# Nanobody variants against a PqqD family protein

The target is a PqqD family protein from Thioclava.

Target sequence: MNAMSQYRVRSECVACPYGDGVAILDLNSNAYFSLDSIGAIVWNLLGDEKSVEEIIDTISGAYSVPRDTVAEDVSVLLTDLHENGLVEAS

Starting nanobody, numbered sequentially: EVQLVESGGGLVQAGGSLRLSCAASGFTVSDFIFDWYRQAPGKQRVVVASIMSPTILVYSNSVKGRFTISRDNAKNTVYLQMNSLKPEDTAVYYCAADNPYDYGVPSKPYWGQGTQVTVSS

Computed backbone of the complex, before any changes:
């Protein structure tokens, strides 16, 4: 598959800063999830309606990490967020 | 050791009010996210209100405008003011304290024992 999936945060999720990351309350599952500082960057950029490509570029540039490595890590995170019902394909 | 004790439940007629209290011990209430959950017979436990931060208060759509969550840090106590009660509000109400530092997994809150609220028609 040549195109990367796009995602958006679900409206039932309410996030707040927590430690160096974010805490997310999902009113659909009635549970809390938390993300570390890198995951919080991804979450906040999704909330700003950034594409997955834009997110990868932002993190790769900010941390001087190879784009392919960032793309892999972001893909794993987005898959996990999607499987937990926190984001939806858009 | 963390303990949460709910009180203030009881039987009330529809349209009435109750205030639930959750007294916390073994931790400082301001260090945790606090929630009220409820569980009706045969149903899953669902969140009704949360203080995620001093400025972020969350309510389920079913209670918005009727219930108010609040916190008194000096008494280490969290409250749920329930107004305009309906028979559908009948449930065991639980307070919960969340400290979700377990990244990438659903958090496991500390739970109180629960207090019964019964709203008669």
């Amino acid at each position: 598959m040549n195109a990367m999936s796009q995602y958006r945060v679900r409206s039932e999720c309410v996030a707040c800063p927590y430690g160096d990351g974010v805490a997310i309350l999902d009113l659909n599952s009635n549970a809390y999830f938390s993300l570390d500082s890198i995951g919080a960057i991804v979450w906040n950029l999704l909330g700003d309606e950034k594409s997955v490509e834009e997110i990868i570029d932002t993190i790769s540039g900010a941390y001087s990490v190879p784009r392919d490595t960032v793309a892999e890590d972001v893909s794993v995170l987005l898959t996990d967020l999607h499987e937990n019902g926190l984001v939806e394909a858009s | 050791e963390v303990q949460l004790v709910e009180s203030g439940g009881g039987l009330v007629q529809a349209g009435g009010s109750l205030r639930l209290s959750c007294a916390a011990s073994g931790f400082t209430v301001s260090d945790f996210i606090f929630d009220w959950y409820r569980q009706a017979p045969g149903k899953q436990r669902v969140v009704v209100a949360s203080i995620m931060s001093p400025t972020i208060l969350v309510y389920s759509n079913s209670v918005k405008g009727r219930f108010t969550i609040s916190r008194d840090n000096a008494k280490n106590t969290v409250y749920l003011q329930m107004n305009s009660l309906k028979p559908e509000d009948t449930a065991v109400y639980y307070c919960a304290a969340d400290n979700p530092y377990d990244y990438g997994v659903p958090s496991k809150p500390y739970w109180g024992q629960g207090t019964q609220v019964t709203v008669s028609s």

All structures and effects on binding described here come from computational prediction, not from experiment.

## CDR contacts around target Y18 and Y32–D36

Y103D, in the nanobody's CDR3, is predicted to destabilize the complex severely, so the starting design remains the template. The tyrosine lies against target S34, L35 and D36. An aspartate here may be repelled by D36, although the variant cannot be placed reliably enough to check.

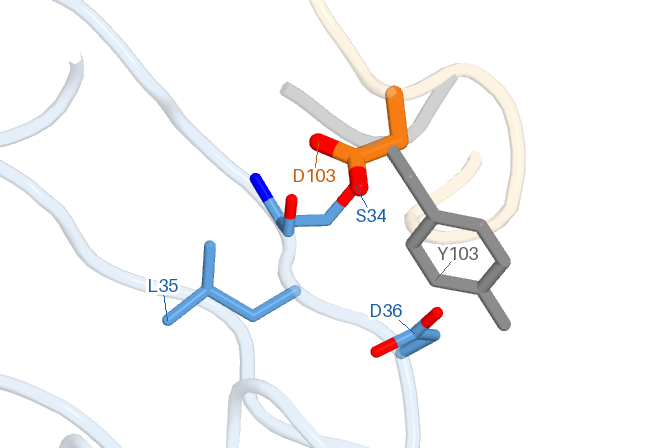
Y103D beside target S34, L35 and D36, with the old side chain gray, the new one orange and target residues blue. The close-ups each come from a single predicted structure, whose polar contacts are dashed; the text goes by what most predictions agree on, which may be fewer bonds.

M52V+P100I is a far poorer predicted binder. In the template, M52 of CDR2 nestles among target V14, C16, L25 and Y32, while P100 of CDR3 rests on target Y18 and hydrogen-bonds through its backbone to target S34. β-branched replacements may fit badly, but the variant has no dependable pose, and neither mutation can be singled out.

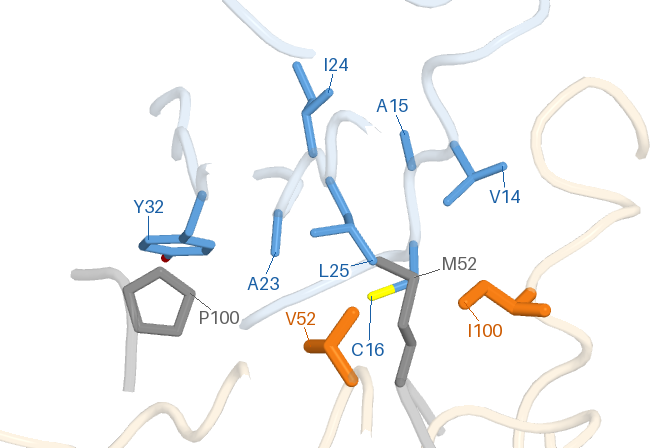
M52V+P100I, with target residues including V14, C16, L25 and Y32.

S107L, in CDR3, is predicted to improve binding and becomes the template. Leucine keeps the main-chain hydrogen bond and packing with target Y32, and also reaches target F33 and S34. A nonpolar side chain probably suits this aromatic stretch of strand better than a hydroxyl.

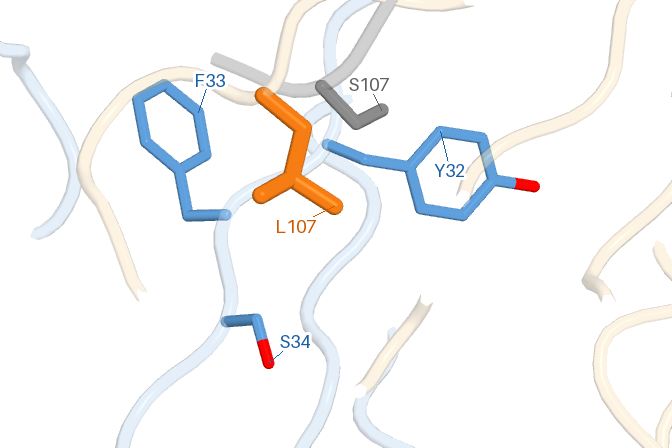
S107L alongside target Y32, F33 and S34.

With D35Y+P100Y, predicted affinity falls sharply. The mutations remove the CDR1 carboxylate that hydrogen-bonds to target Y32 and the proline that sits on target Y18. Either new ring could crowd the interface, but no trustworthy arrangement emerges to show it.

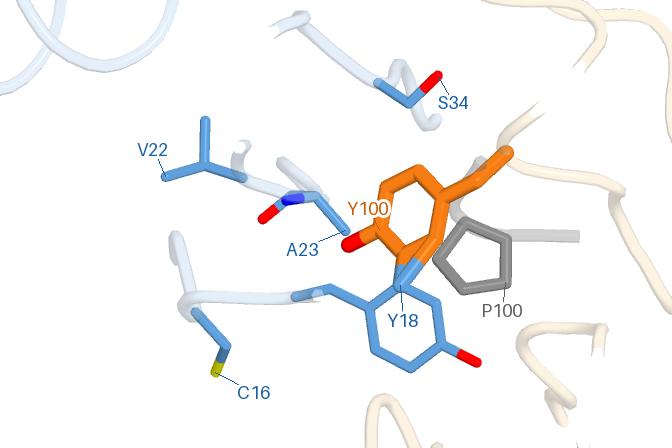
P100Y, with target residues including Y18 and S34.

S53F, in CDR2, is predicted to impair binding greatly. Serine only grazes target C16 and Y18, whereas phenylalanine packs against Y18 and makes a backbone hydrogen bond to it. However, binder M52 loses its own backbone bond to Y18, and binder D98 and V105 come off target Y32 and F33, respectively. The ring seems to fit only at the expense of other contacts.

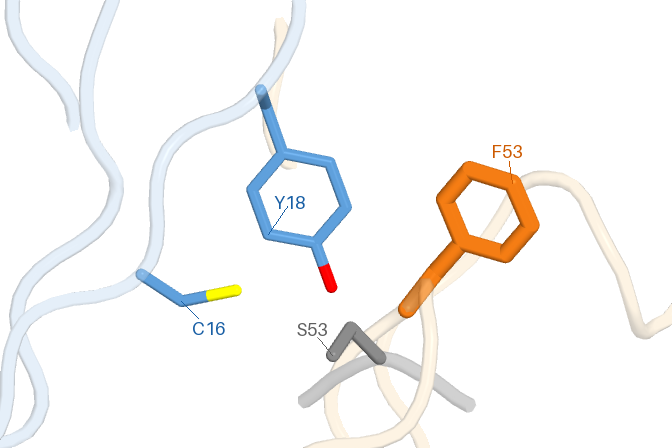
S53F next to target C16 and Y18.

## Target Y32 and the V14–Y18 stretch

D98I, in CDR3, is predicted to stabilize the complex and joins S107L in the template. Both side chains lie against target Y32, and binder Y103 now gains a backbone hydrogen bond to target S34. Isoleucine likely covers the ring without the cost of stripping water from a charge.

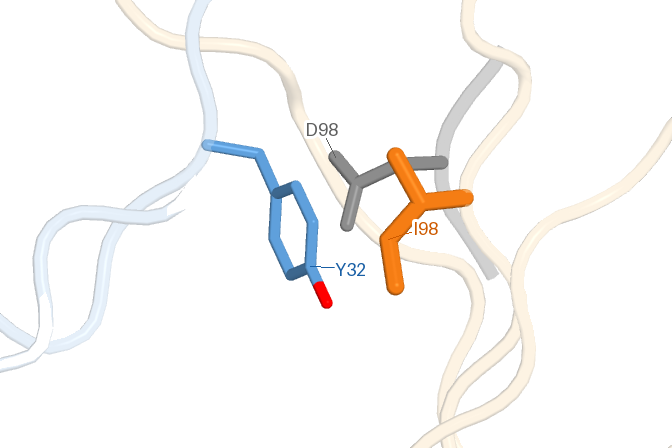
D98I against target Y32.

I56M leaves predicted affinity essentially unchanged and is not kept. Either side chain at this CDR2 position touches target C16. Binder V58 loses contact with target L25, and binder Y103 and G104 lose their backbone bonds to target S34, suggesting that these interactions are dispensable.

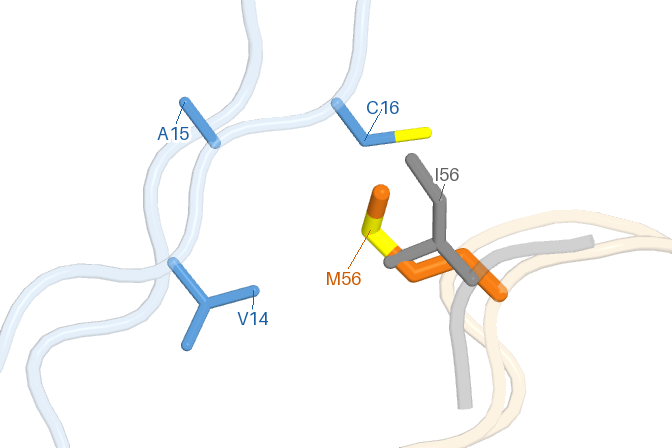
I56M near target V14, A15 and C16.

The D35I variant is predicted to bind more weakly. Isoleucine still touches target Y32 but cannot hydrogen-bond to it. Elsewhere, binder M52 picks up target I24 and binder Y103 loses its bond to target S34. Unlike the aspartate at 98, this one has a hydrogen-bond partner on the target, which may explain why the same substitution has opposite effects.

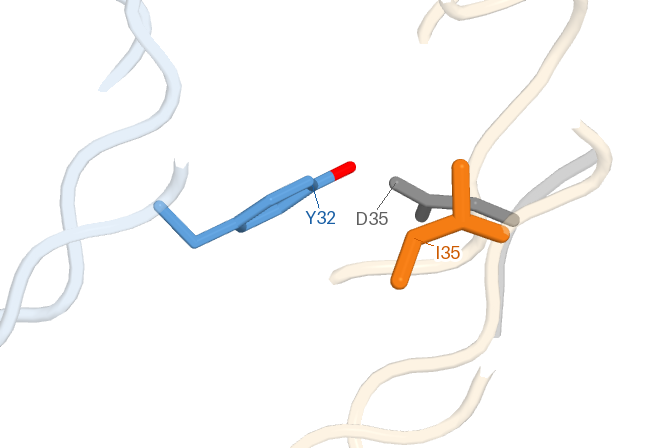
D35I beside target Y32.

## The CDR loops along target Y18 and A31–S34

S53G+D102P is a poorer predicted binder. Before and after, position 53 only brushes target C16 and Y18, and position 102 in CDR3 hardly reaches target S34. Binder Y103 loses its bond to S34, but the contacts explain little. Glycine loosens a backbone and proline restricts it, so altered loop conformations are a possibility.

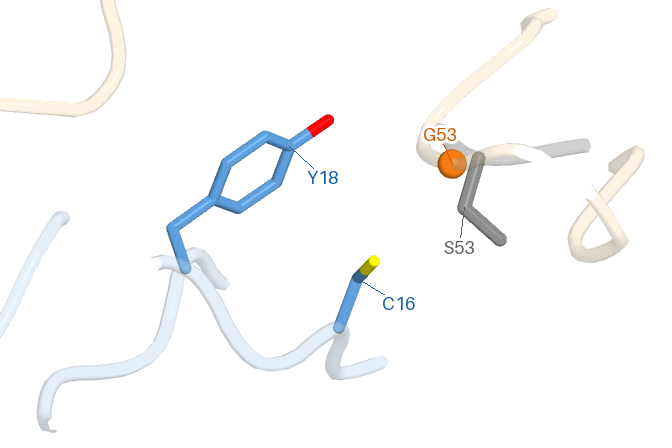
S53G near target C16 and Y18.

D35W+P106M is predicted to destabilize the complex markedly. Tryptophan touches target Y32 without the aspartate's hydrogen bond, and methionine in CDR3 trades proline's packing against target F33 for glancing contact with F33 and N84. Binder L107 loses both its backbone bond and its packing with Y32, and binder Y103 its bond to target S34. Bulk at 35 may push CDR3 off the strand, though the pair leaves the cause open.

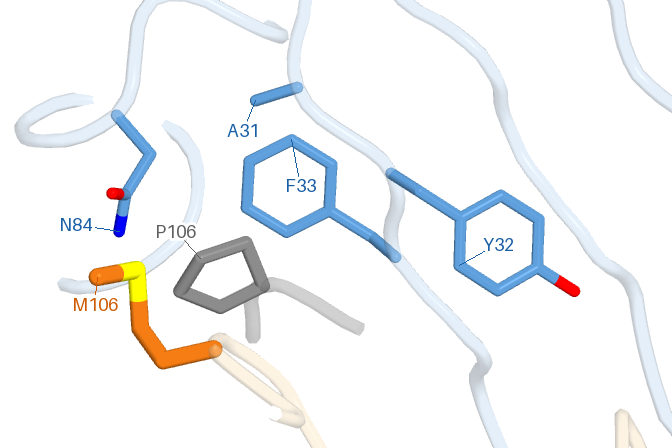
P106M among target A31, Y32, F33 and N84.

Predicted affinity falls with P100N. Asparagine stays against target Y18, but the backbone bond to target S34 disappears. The surroundings rearrange: binder N99 and Y103 gain hydrogen bonds to Y18, while binder M52 loses its bond and binder Y101 its packing there. Proline's rigidity probably holds CDR3 in a shape that meets both Y18 and S34.

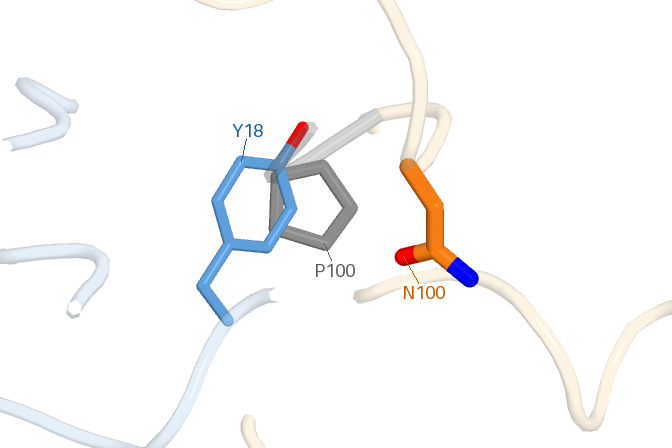
P100N at target Y18, with the old binder superimposed on the new pose.

P106Q makes no appreciable difference to predicted binding, and the template keeps proline. Glutamine maintains contact with target F33 and adds target A31, while binder Y103 loses its bond to target S34. This proline appears easier to replace than the one at 100.

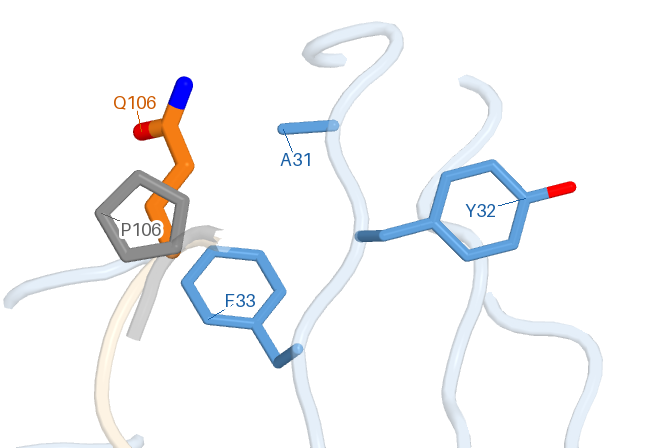
P106Q alongside target A31, Y32 and F33.

I56K+L107A is predicted to bind more tightly and becomes the template, with D98I retained. Lysine only skims target V14, A15 and C16, where isoleucine sat against C16. Alanine keeps the main-chain bond and packing with target Y32 but gives up target F33, as does binder V105. The thinner contacts do not explain the gain. Lysine may suit an exposed edge, or alanine may ease the fit, but neither is tested alone.

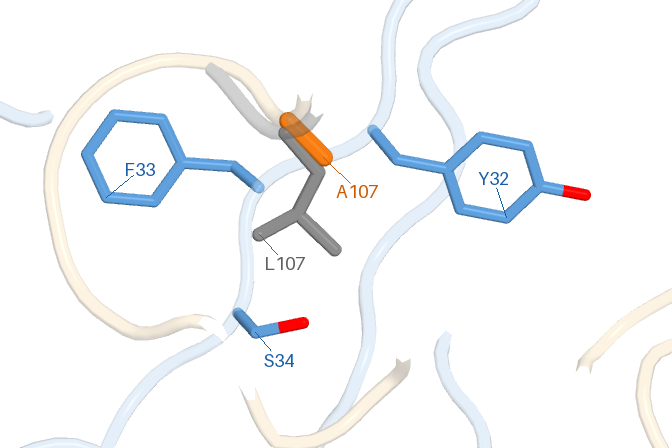
L107A beside target Y32, F33 and S34.

## Target L25 and the Y32–L35 strand

D35F is predicted to impair binding severely. The ring contacts target L25 and Y32, but the aspartate's hydrogen bond to Y32 is gone, as is the one from binder S50. Binder M52 gains target A23 and I24 while losing its backbone bond to target Y18. Extra hydrophobic contact seems a poor substitute for the polar network around Y32.

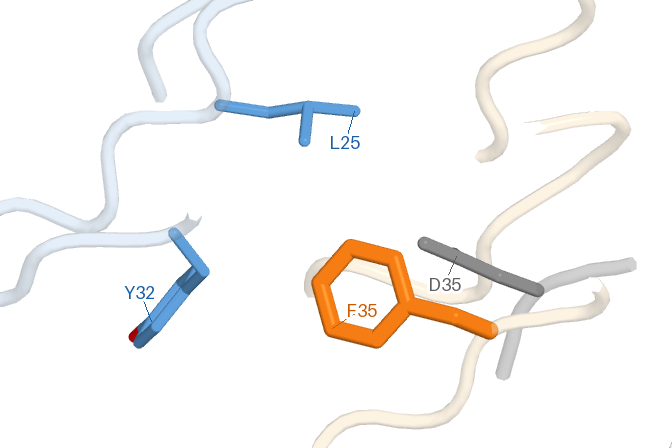
D35F with target L25 and Y32.

With Y103N, predicted affinity holds about level, and the template stays. Asparagine makes no persistent contact where tyrosine covered target S34, L35 and D36, and binder G104 loses its bond to S34. Framework V47 gains packing with target L25, L27 and N30, perhaps compensating. The ring thus looks dispensable, pointing to charge as the trouble with Y103D, although the templates differ.

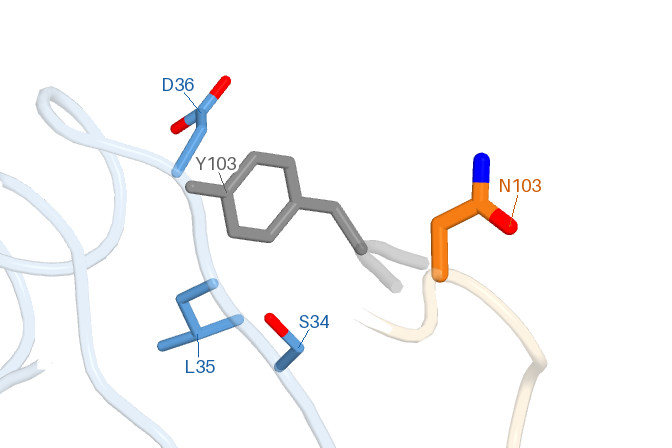
Y103N near target S34, L35 and D36.

I98L+V105L, both in CDR3, is predicted to bind more weakly. Position 98 still meets target Y32, while L105 reaches target F33, L35 and L81, where valine scarcely touched F33. Binder A107 also gains F33, and binder V58 loses target V14. The contacts offer no clear explanation, and either leucine could be responsible.

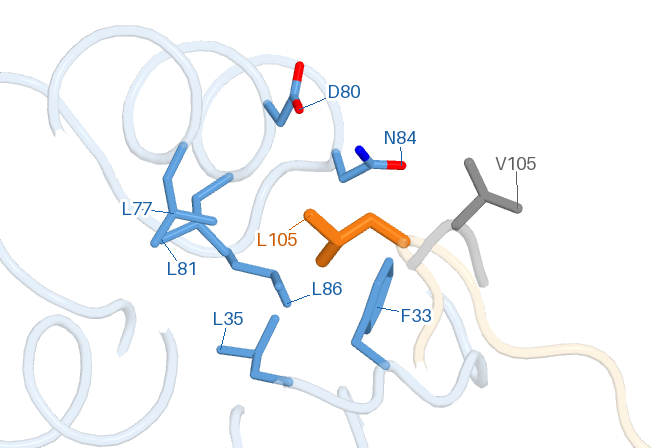
V105L with target residues including F33, L35 and L81.

## The interface as a whole

The best design is I56K+D98I+S107A relative to the start. It is a far better predicted binder, with a confidently modelled interface.

Its sequence: EVQLVESGGGLVQAGGSLRLSCAASGFTVSDFIFDWYRQAPGKQRVVVASIMSPTKLVYSNSVKGRFTISRDNAKNTVYLQMNSLKPEDTAVYYCAAINPYDYGVPAKPYWGQGTQVTVSS

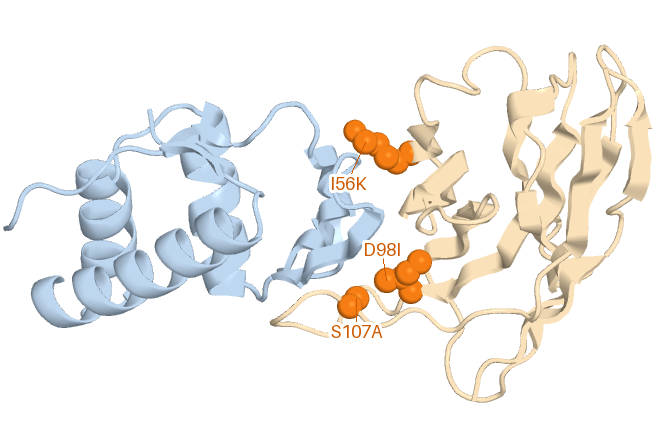
The final complex, with the target pale blue, the binder pale orange and side chains that differ from the start as orange spheres.

The predictions favor a binder built around target Y32, with small hydrogen-bonding side chains at binder positions 35 and 50 and isoleucine at 98 against the ring. CDR3 follows that strand through backbone bonds from P100, G104 and A107. Proline is preferred at 100, and a small nonpolar residue suffices at 107, at least alongside K56.

The favored design also keeps hydrophobic M52 and V58 over the target patch of V14, C16, L25 and L27. Binder I33, P100 and Y101 cover target Y18, and framework Y37 and V47 hydrogen-bond to target N30, though most of these positions are not varied.

Binder positions 56, 103 and 106 tolerate some change. The predictions disfavor hydrophobic or aromatic residues at 35, a bulky ring at 53 and aspartate at 103 near target D36. Preserving the fit around target Y32 and Y18 appears to matter more than adding contacts.